Substitutions in an antibody Fv modelled against a Flavobacteriaceae histidine kinase

The target is a histidine kinase from Flavobacteriaceae, possibly a single domain of it.

Target sequence: MDKPSLIYINKLSNGDEAFFKRLINVINIEFPQEKELYYYNINTNKYDIAADSVHKLKHKISILSFETGYQIASQHEDNLRAGNNTLAEEFDRVLILITKFLISL

Starting Fv, with VH and VL each numbered sequentially: VH: QVQLQQSGAEVMKPGASVKISCKGTGYIFTSDDIEWVKQRPGHGLERIGEIDPYYGETNYNEKFRGKATFTADKSSKTAYMQLSSLTSEDSAVYYCARENYRRPDGLYWGQGTSVTVSS VL: DVLMTQTPLSLPVSLGDQASISCRSSQSLANLLGDTYLEWYLQKPGQSPKLLIYKVSNRASGVPDRFSGSGSGTDFTLKISRVEAEDLGVYYCFQRLLSFFTFGGGTKLEIK

Here is the predicted structure of the unmutated complex.
């Protein structure tokens, strides 16, 4: 399993420090809120609402160059909209890896 | 309610090995790393290392490499630390601790396990 | 390794006094996102450490508002506005930036 990185963020910002800081700030503000909402809804079996959170979290996963995480999230979103949570444990691991990465920055 | 329950006190002879357990309840055991910490009187708190129970990956403080060995059993939700070739310097209270990576708000500690090595 | 230096090592107080404990790190504890992973723990005799403050200034659940944390970069402070008997014990600062956690040497808060 690959890991989150700043490869895409660095490429996208291309030396523009202000744009880099804006991308980082978006992640810092949105990821914790989206993660919290996801866990609330998955733990109360509100799969359609949880899928909306997974959809938003996929944008952060993509920005962090986490390809395996994105594939898991895409399938988990589809599964949740179909009423099943078979990838919930795997997606939990994706979020944990991102959380560990963000702490370490 | 999240709890880390550690095994009871051990009195050991020099040269022996001891295995300390740390059972996690009230959370998804594989979601968080388990940290191991040593406390001797007058030495404060000293990190031994950690284990990722999902992958079984370990990271040891170099001071404890070869002294401590970590394992984890997903089915029993229990992490283990084995201390080998015990000496009086290994007499301490040993803690396990975890972090909730869903809401990272510090470490959650077990109650500690006292190990006494008779010289 | 990140070195964590606490002062004082011992802090005798009377009940109701204000107490102040300093923690200094050998390098900045801020990550790229601007979060600073500096924590404070209280250990009472015969007990495990208990979290008081995380991310410099956030009180853990159930911690009274007489506890406050502050600081940035390499200099951090824990304050207790009115010391109560239940506050006595050893206070540790703790950094958990990157994979190697380190603790300060501890500050014993005790009655004069």
């Amino acid at each position: 399993m690959d890991k989150p990185s700043l490869i895409y963020i660095n490429k996208l910002s291309n030396g523009d420090e202000a744009f880099f800081k804006r991308l980082i700030n978006v992640i810092n503000i949105e990821f914790p809120q989206e993660k919290e909402l996801y866990y609330y809804n998955i733990n109360t079996n509100k799969y359609d609402i949880a899928a909306d959170s997974v959809h938003k979290l996929k944008h952060k996963i993509s920005i962090l160059s986490f390809e395996t995480g994105y594939q898991i999230a895409s399938q988990h979103e589809d599964n949740l909209r179909a009423g099943n949570n078979t990838l919930a444990e795997e997606f939990d691991r994706v979020l944990i890896l991102i959380t560990k990465f963000l702490i370490s920055l | 309610q999240v709890q880390l329950q550690q095994s009871g006190a051990e009195v050991m002879k020099p040269g022996a090995s001891v295995k300390i357990s740390c059972k996690g309840t009230g959370y998804i055991f594989t979601s968080d790393d388990i940290e191991w910490v040593k406390q001797r009187p007058g030495h404060g708190l000293e990190r031994i290392g950690e284990i990722d129970p999902y992958y079984g990956e370990t990271n040891y403080n170099e001071k404890f490499r070869g002294k401590a060995t970590f394992t984890a059993d997903k089915s029993s939700k229990t992490a283990y630390m084995q201390l080998s070739s015990l000496t009086s310097e290994d007499s301490a209270v040993y803690y396990c601790a975890r972090e909730n990576y869903r809401r990272p708000d510090g470490l959650y500690w077990g109650q500690g396990t006292s190990v006494t090595v008779s010289s | 390794d990140v070195l964590m230096t606490q002062t004082p090592l011992s802090l005798p107080v009377s009940l109701g006094d204000q107490a102040s404990i300093s923690c200094r790190s050998s390098q900045s504890l801020a990550n790229l996102l601007g979060d600073t992973y500096l924590e404070w723990y209280l250990q009472k005799p015969g007990q495990s450490p208990k979290l008081l403050i995380y991310k410099v200034s956030n009180r853990a659940s159930g911690v009274p508002d007489r506890f406050s944390g502050s600081g940035s970069g390499t200099d951090f402070t824990l304050k207790i506005s009115r010391v109560e008997a239940e506050d006595l014990g050893v206070y540790y600062c703790f950094q958990r930036l990157l994979s190697f956690f380190t603790f300060g040497g501890g500050t014993k808060l005790e009655i004069k």

All structures and binding outcomes here are computed predictions, not measurements.

The first mutant carries VL L98->G, replacing a CDR-L3 leucine that packs against target S104. For this substitution, the model expects binding to rise, and the mutant becomes the parent sequence. Glycine only grazes S104. Elsewhere, VH Y55 and E57 engage target M1 and K3, while VH Y101 loses a backbone hydrogen bond to target K35. Removing bulk may let the Fv settle differently.

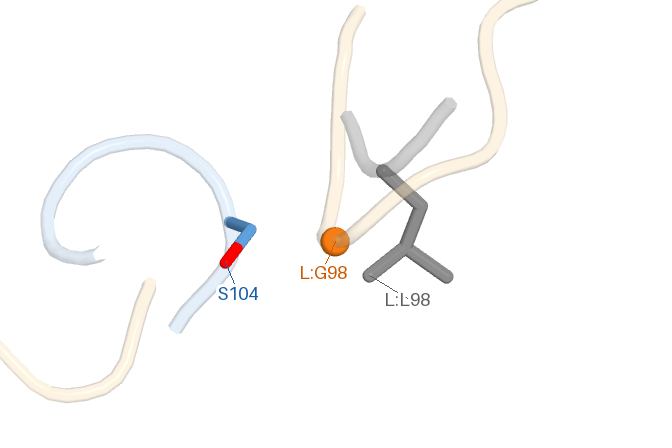
VL L98->G beside target S104, with the old side chain gray, the new one orange and target residues blue. These views use one predicted model apiece and draw its polar contacts as dashes; the description keeps to bonds found in a majority of the models.

VL D35->N changes a CDR-L1 aspartate that makes only marginal contact with target N28. Predicted binding improves, and the substitution is kept. Asparagine hydrogen-bonds to N28, although the contacts with target M1 and K3 disappear. A neutral amide, able to both donate and accept hydrogen bonds, probably suits N28 better than a carboxylate does.

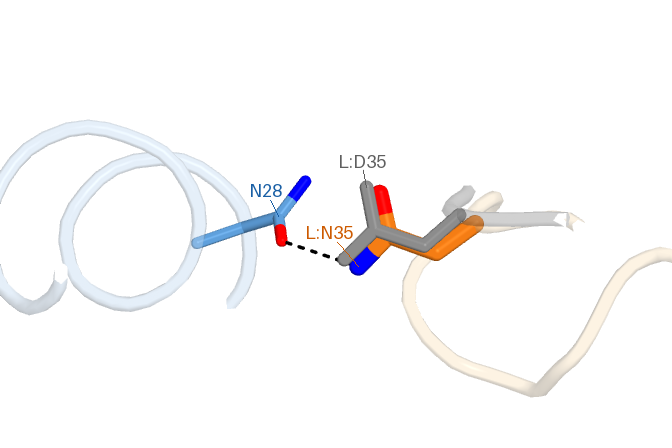
VL D35->N beside target N28.

VH Y101, in CDR-H3, packs against target I96, T99, K100 and I103. The Y101->F variant is predicted to bind about equally, so the parent sequence stands. Phenylalanine retains all of these contacts except T99, and VH E57 regains its salt bridge to target K3. The hydroxyl appears dispensable on this largely nonpolar stretch of helix.

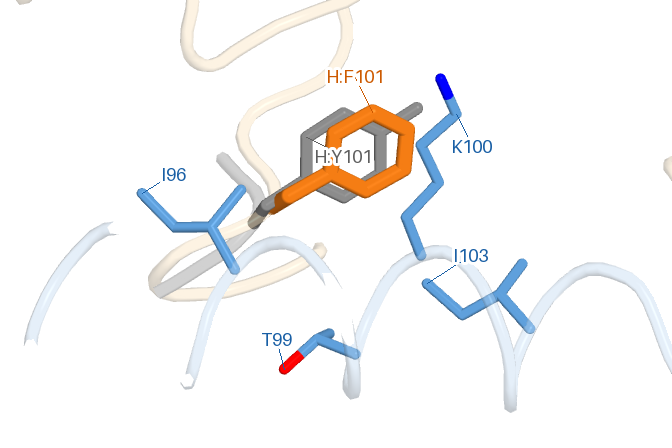
VH Y101->F with target I96, T99, K100 and I103.

The next mutant combines VH Y55->D and Y101->T with VL L33->A and F101->R. In the parent sequence, VH Y55 brushes target M1, R93 and L97, and VH Y101 covers the patch around target I96. VL L33 lies against target I24, N28, L102 and L105, while VL F101 has no stable contact. When all four are applied, modelled binding should persist roughly unchanged, and none is retained. VH D55 forms a salt bridge with target R93, but VH T101 reaches only I96 and K100, and VL A33 only N28. VL R101 makes no lasting contact. The new charge pair may offset the lost packing.

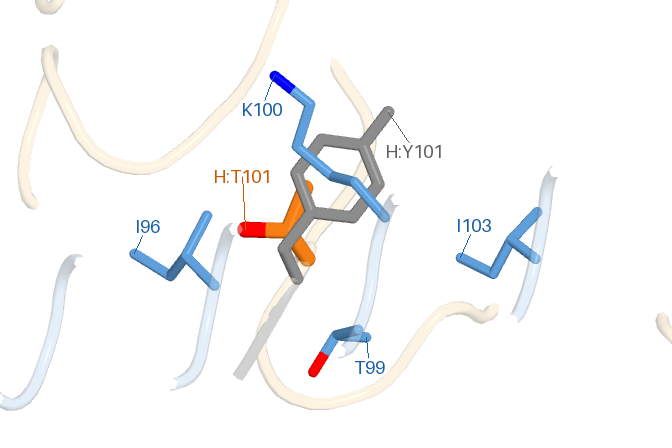
VH Y101->T with target I96, T99, K100 and I103.

VH D33, in CDR-H1, forms a salt bridge with target K100. For D33->N, the model expects binding to hold, and the parent sequence keeps aspartate. Asparagine hydrogen-bonds to the same lysine, and the contacts with target M1 and K3 return. A neutral polar partner seems sufficient here, perhaps because VH D52 also offers K100 a negative charge.

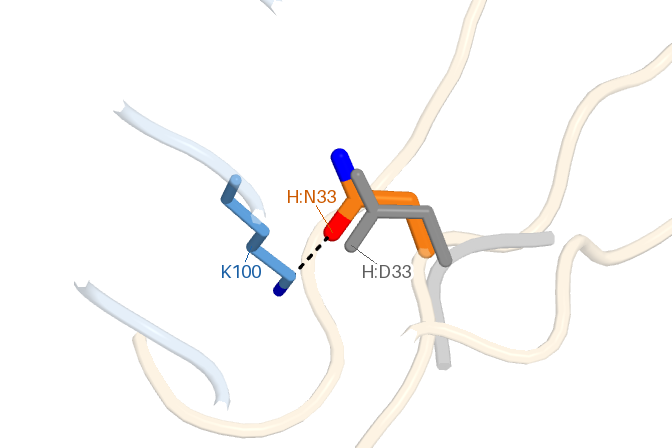
VH D33->N beside target K100.

VH Y55->D and Y101->F are then paired, replacing the CDR-H2 tyrosine that skims target R93 and the CDR-H3 tyrosine on the I96 patch. Computed binding improves, and both enter the parent sequence. VH D55 bridges to target R93, although VH T30 loses a hydrogen bond to that arginine. VH F101 keeps all the tyrosine's packing and adds a backbone hydrogen bond to target K35. Because Y101->F alone makes little difference, the aspartate probably supplies the gain, at least when VH 101 remains aromatic.

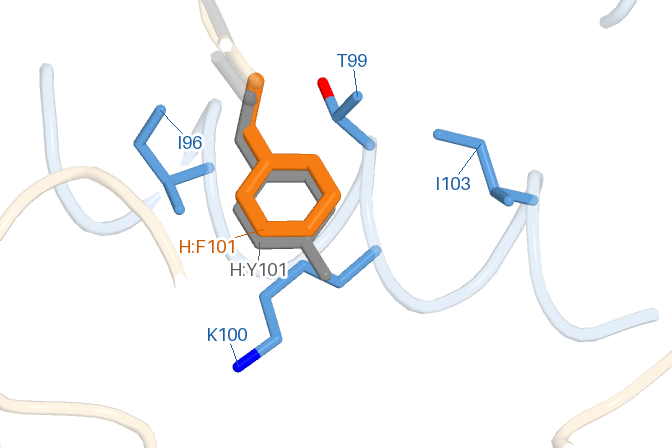
VH Y101->F, from the double mutant, with target I96, T99, K100 and I103.

VH N100->P in CDR-H3 and VL A60->G in CDR-L2 alter residues with no consistent target contact. This variant is predicted to bind far worse and is discarded. Neither new residue engages the target, but VH F101 shifts from target K100 and I103 toward K35, Y39 and L95, and VH R102 loses its salt bridge to target D92. CDR-H3 appears to sit differently, though the effect cannot be assigned to either substitution alone.

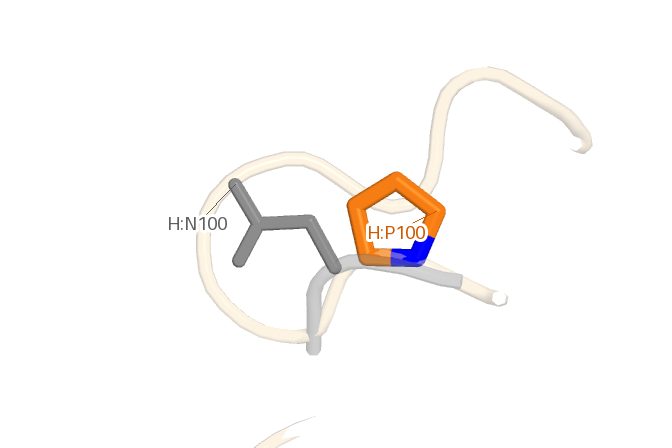
VH N100->P, with no target residue close enough to be drawn.

VH D33->Y replaces a salt-bridge partner of target K100, and VL L33->V shortens the leucine against target I24, N28, L102 and L105. When both are applied, predicted binding weakens sharply, and the parent sequence is unchanged. Tyrosine merely packs against K100, which also loses its bridge to VH D52 and pairs with VH E50 instead. Valine no longer reaches target L102 or L105. Crowding at the lysine and reduced hydrophobic contact could both contribute.

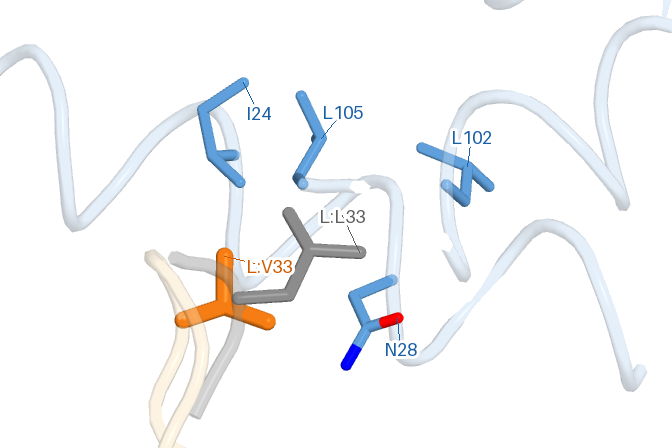
VL L33->V with target I24, N28, L102 and L105.

VH R102->Y is tested with VL Y37->L. The CDR-H3 arginine bridges to target D92, rests on target Y39 and makes a backbone hydrogen bond to target K35, while the CDR-L1 tyrosine touches target I103. For this pair, the model expects binding to fall steeply, and neither is kept. VH Y102 preserves the K35 and Y39 contacts, and VL L37 still meets I103. The missing D92 salt bridge is the most evident explanation, although the leucine may share responsibility.

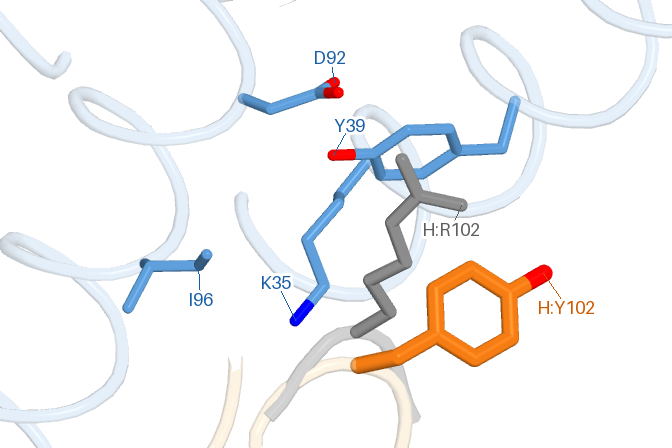
VH R102->Y with target K35, Y39, D92 and I96.

VH P104->V replaces a CDR-H3 proline lying against target T99 and I103. Modelled binding is essentially unaffected, and the parent sequence stays. Valine touches only I103, and a salt bridge between VH R103 and target E36 is lost. Either compact nonpolar side chain appears adequate beside the isoleucine.

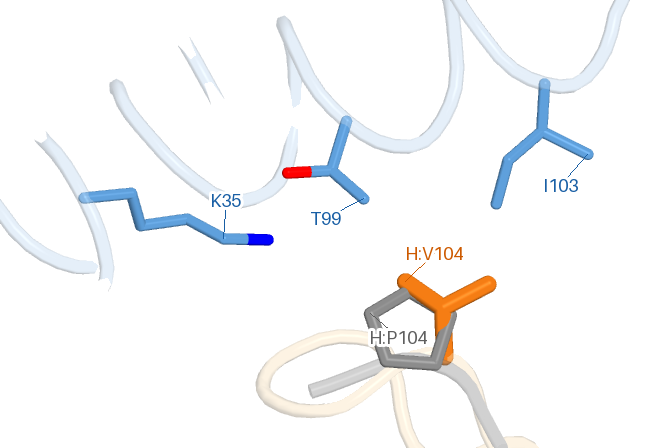
VH P104->V with target K35, T99 and I103.

VH D52->F and D55->Y replace two CDR-H2 aspartates that both pair with target R93, with D52 also bridging to target K100. The variant is predicted to bind worse and is set aside. Phenylalanine packs against target L97 and K100, and tyrosine contacts target D2, K3 and L97. Backbone hydrogen bonds from VH F101 to target K35 and from VL L32 to target L105 are lost. The added packing apparently fails to replace charge pairing on this basic surface.

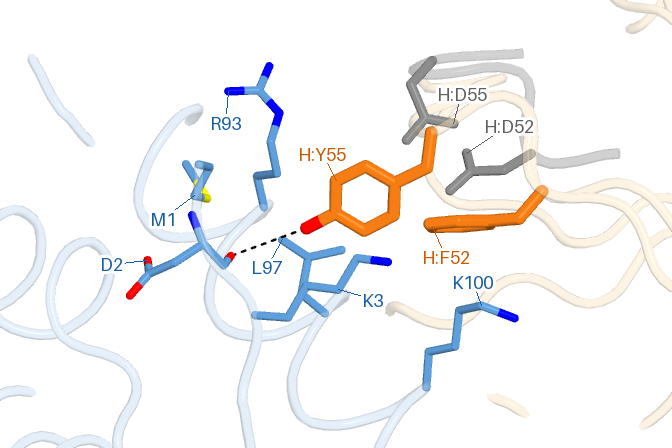
VH D52->F and D55->Y with target M1, D2, K3, R93, L97 and K100.

VH Y54, also in CDR-H2, lies against target R93. When Y54->K is applied, the modelled interaction should weaken, so tyrosine remains. Lysine still packs on R93, but it probably brings unfavorable like charges together and gives up the flat ring that suits an arginine neighbor.

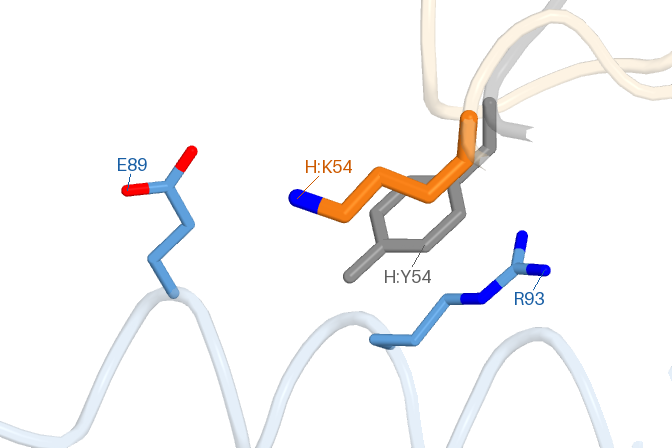
VH Y54->K with target E89 and R93.

Another mutant combines VH T30->L, D52->S and Y54->D with VL L32->W. The three original VH residues surround target R93, with T30 only just in contact and D52 also bridging to target K100. VL L32 packs against target F20 and L105 and shares a backbone hydrogen bond with L105. For this set, the model expects binding to fall greatly, and it is rejected. The Fv cannot be placed reliably, so new contacts are unknown. Lost charge pairing, a missing ring and tryptophan's bulk are all possible causes.

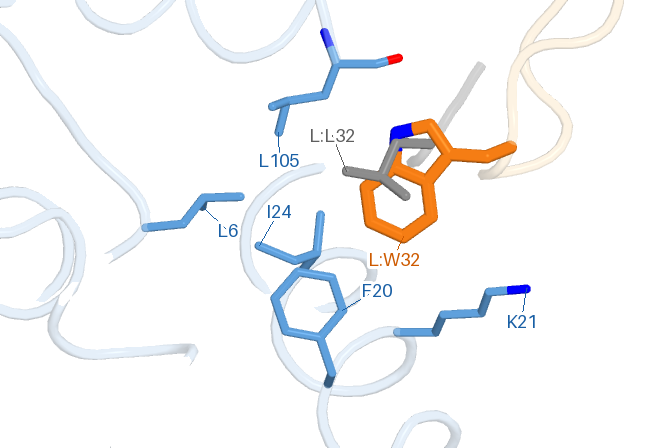
VL L32->W with target L6, F20, K21, I24 and L105.

VL F100->S changes a CDR-L3 residue that has no persistent target contact. Computed binding is largely unaffected, and the parent sequence is retained. Serine also stays clear of the target, suggesting that the interface does not need this ring.

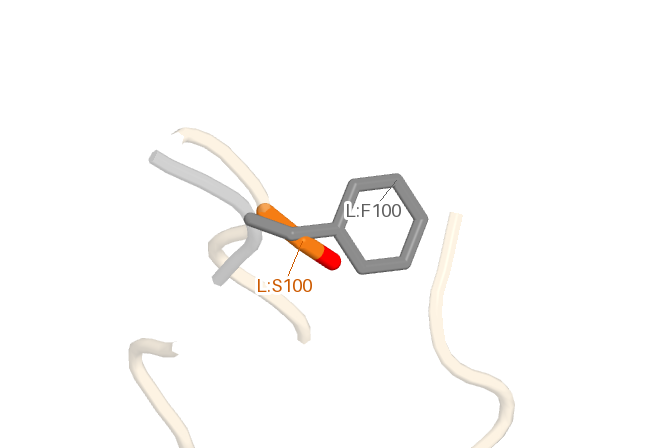
VL F100->S, with no target residue near enough to be shown.

VH N100->P and P104->V are next combined with VL F100->S and F101->R. Of the original residues, only VH P104 steadily touches the target, at T99 and I103. This variant is predicted to bind better and becomes the parent sequence. VH V104 packs against I103, and the other three make no stable contact, so the contacts do not explain the gain. P104->V and F100->S are each neutral alone, and a joint effect on loop shape is possible. Proline at VH 100 is evidently tolerated in this setting, despite its poor result alongside VL A60->G.

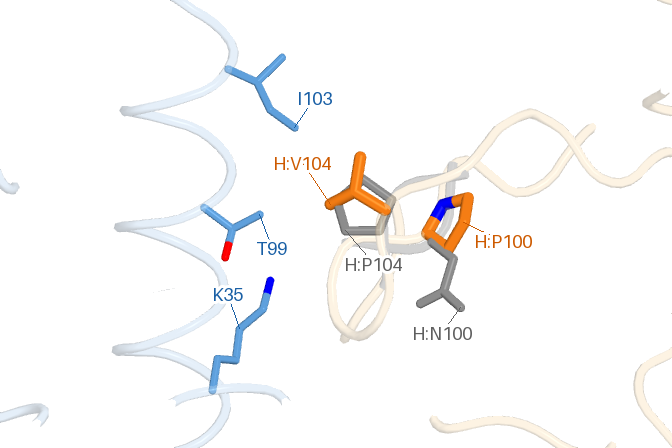
VH P104->V and N100->P with target K35, T99 and I103.

VH Y54->E and R102->Y replace the ring on target R93 and the arginine that contacts target K35, Y39 and D92. When both are applied, predicted binding weakens markedly, and the mutant is dropped. No dependable binding orientation emerges. Both positions also feature in earlier unfavorable mutants, so either loss could matter, and an acid at VH 54 does not rescue this pair.

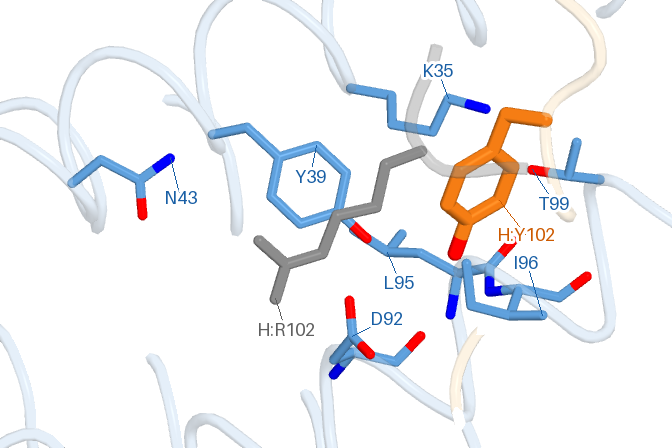
VH R102->Y, laid onto the earlier design's pose, with target K35, Y39, D92 and neighboring residues.

VL G98->F places a ring where glycine just grazes target S104. For this substitution, the model expects binding to fall substantially, and glycine is kept. Phenylalanine finds no stable target contact, and VH R102 loses its backbone hydrogen bond to target K35. Since glycine also outperforms leucine, bulk here probably disturbs how the Fv sits.

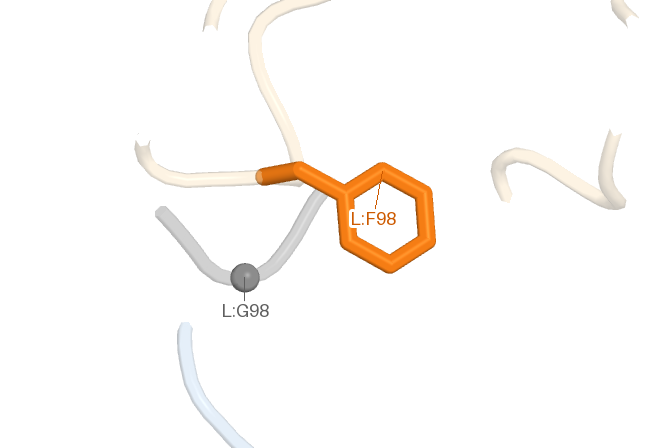
VL G98->F, with the old binder laid onto the new pose and no target residue close enough to be drawn.

The best design carries VH Y55->D, N100->P, Y101->F and P104->V, with VL D35->N, L98->G, F100->S and F101->R. Its interface is modelled with confidence, and it is predicted to bind far better than the starting Fv.

Final sequence: VH: QVQLQQSGAEVMKPGASVKISCKGTGYIFTSDDIEWVKQRPGHGLERIGEIDPYDGETNYNEKFRGKATFTADKSSKTAYMQLSSLTSEDSAVYYCAREPFRRVDGLYWGQGTSVTVSS VL: DVLMTQTPLSLPVSLGDQASISCRSSQSLANLLGNTYLEWYLQKPGQSPKLLIYKVSNRASGVPDRFSGSGSGTDFTLKISRVEAEDLGVYYCFQRLGSSRTFGGGTKLEIK

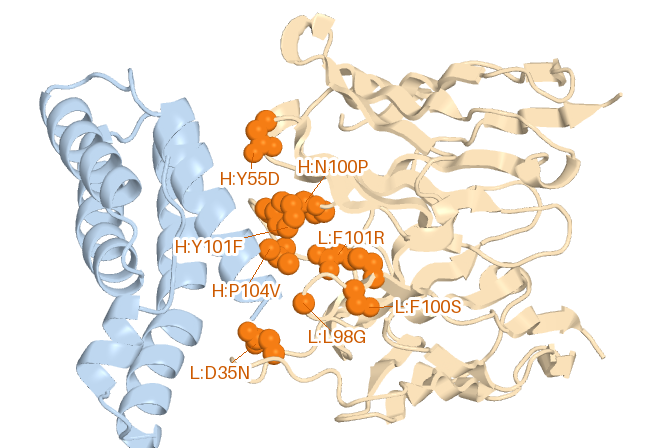
The final complex, with the target pale blue, the binder pale orange and side chains that differ from the start as orange spheres.

The predictions favor a binder that matches the charges along the target helix running from D92 to I103. Aspartates at VH 52 and 55 pair with target R93, with tyrosine at VH 54 packed against it. Target K100 takes VH D52 and a compact polar residue, aspartate or asparagine, at VH 33. Arginine at VH 102 pairs with target D92 and rests on Y39. Between these charges, an aromatic ring at VH 101 covers target I96 through I103, supported by a compact nonpolar residue at VH 104.

In VL, the favored designs keep N31, L32 and Y37 against target I103 and L105, leucine at 33 against target I24 and L102, an amide at 35 for target N28, and glycine at 98. The clearest things to avoid are bulk at VL 98 and lysine at VH 54. Replacing the charged residues at VH 33, 52, 55 or 102 with aromatic ones is also disfavored, although that evidence comes from combined substitutions.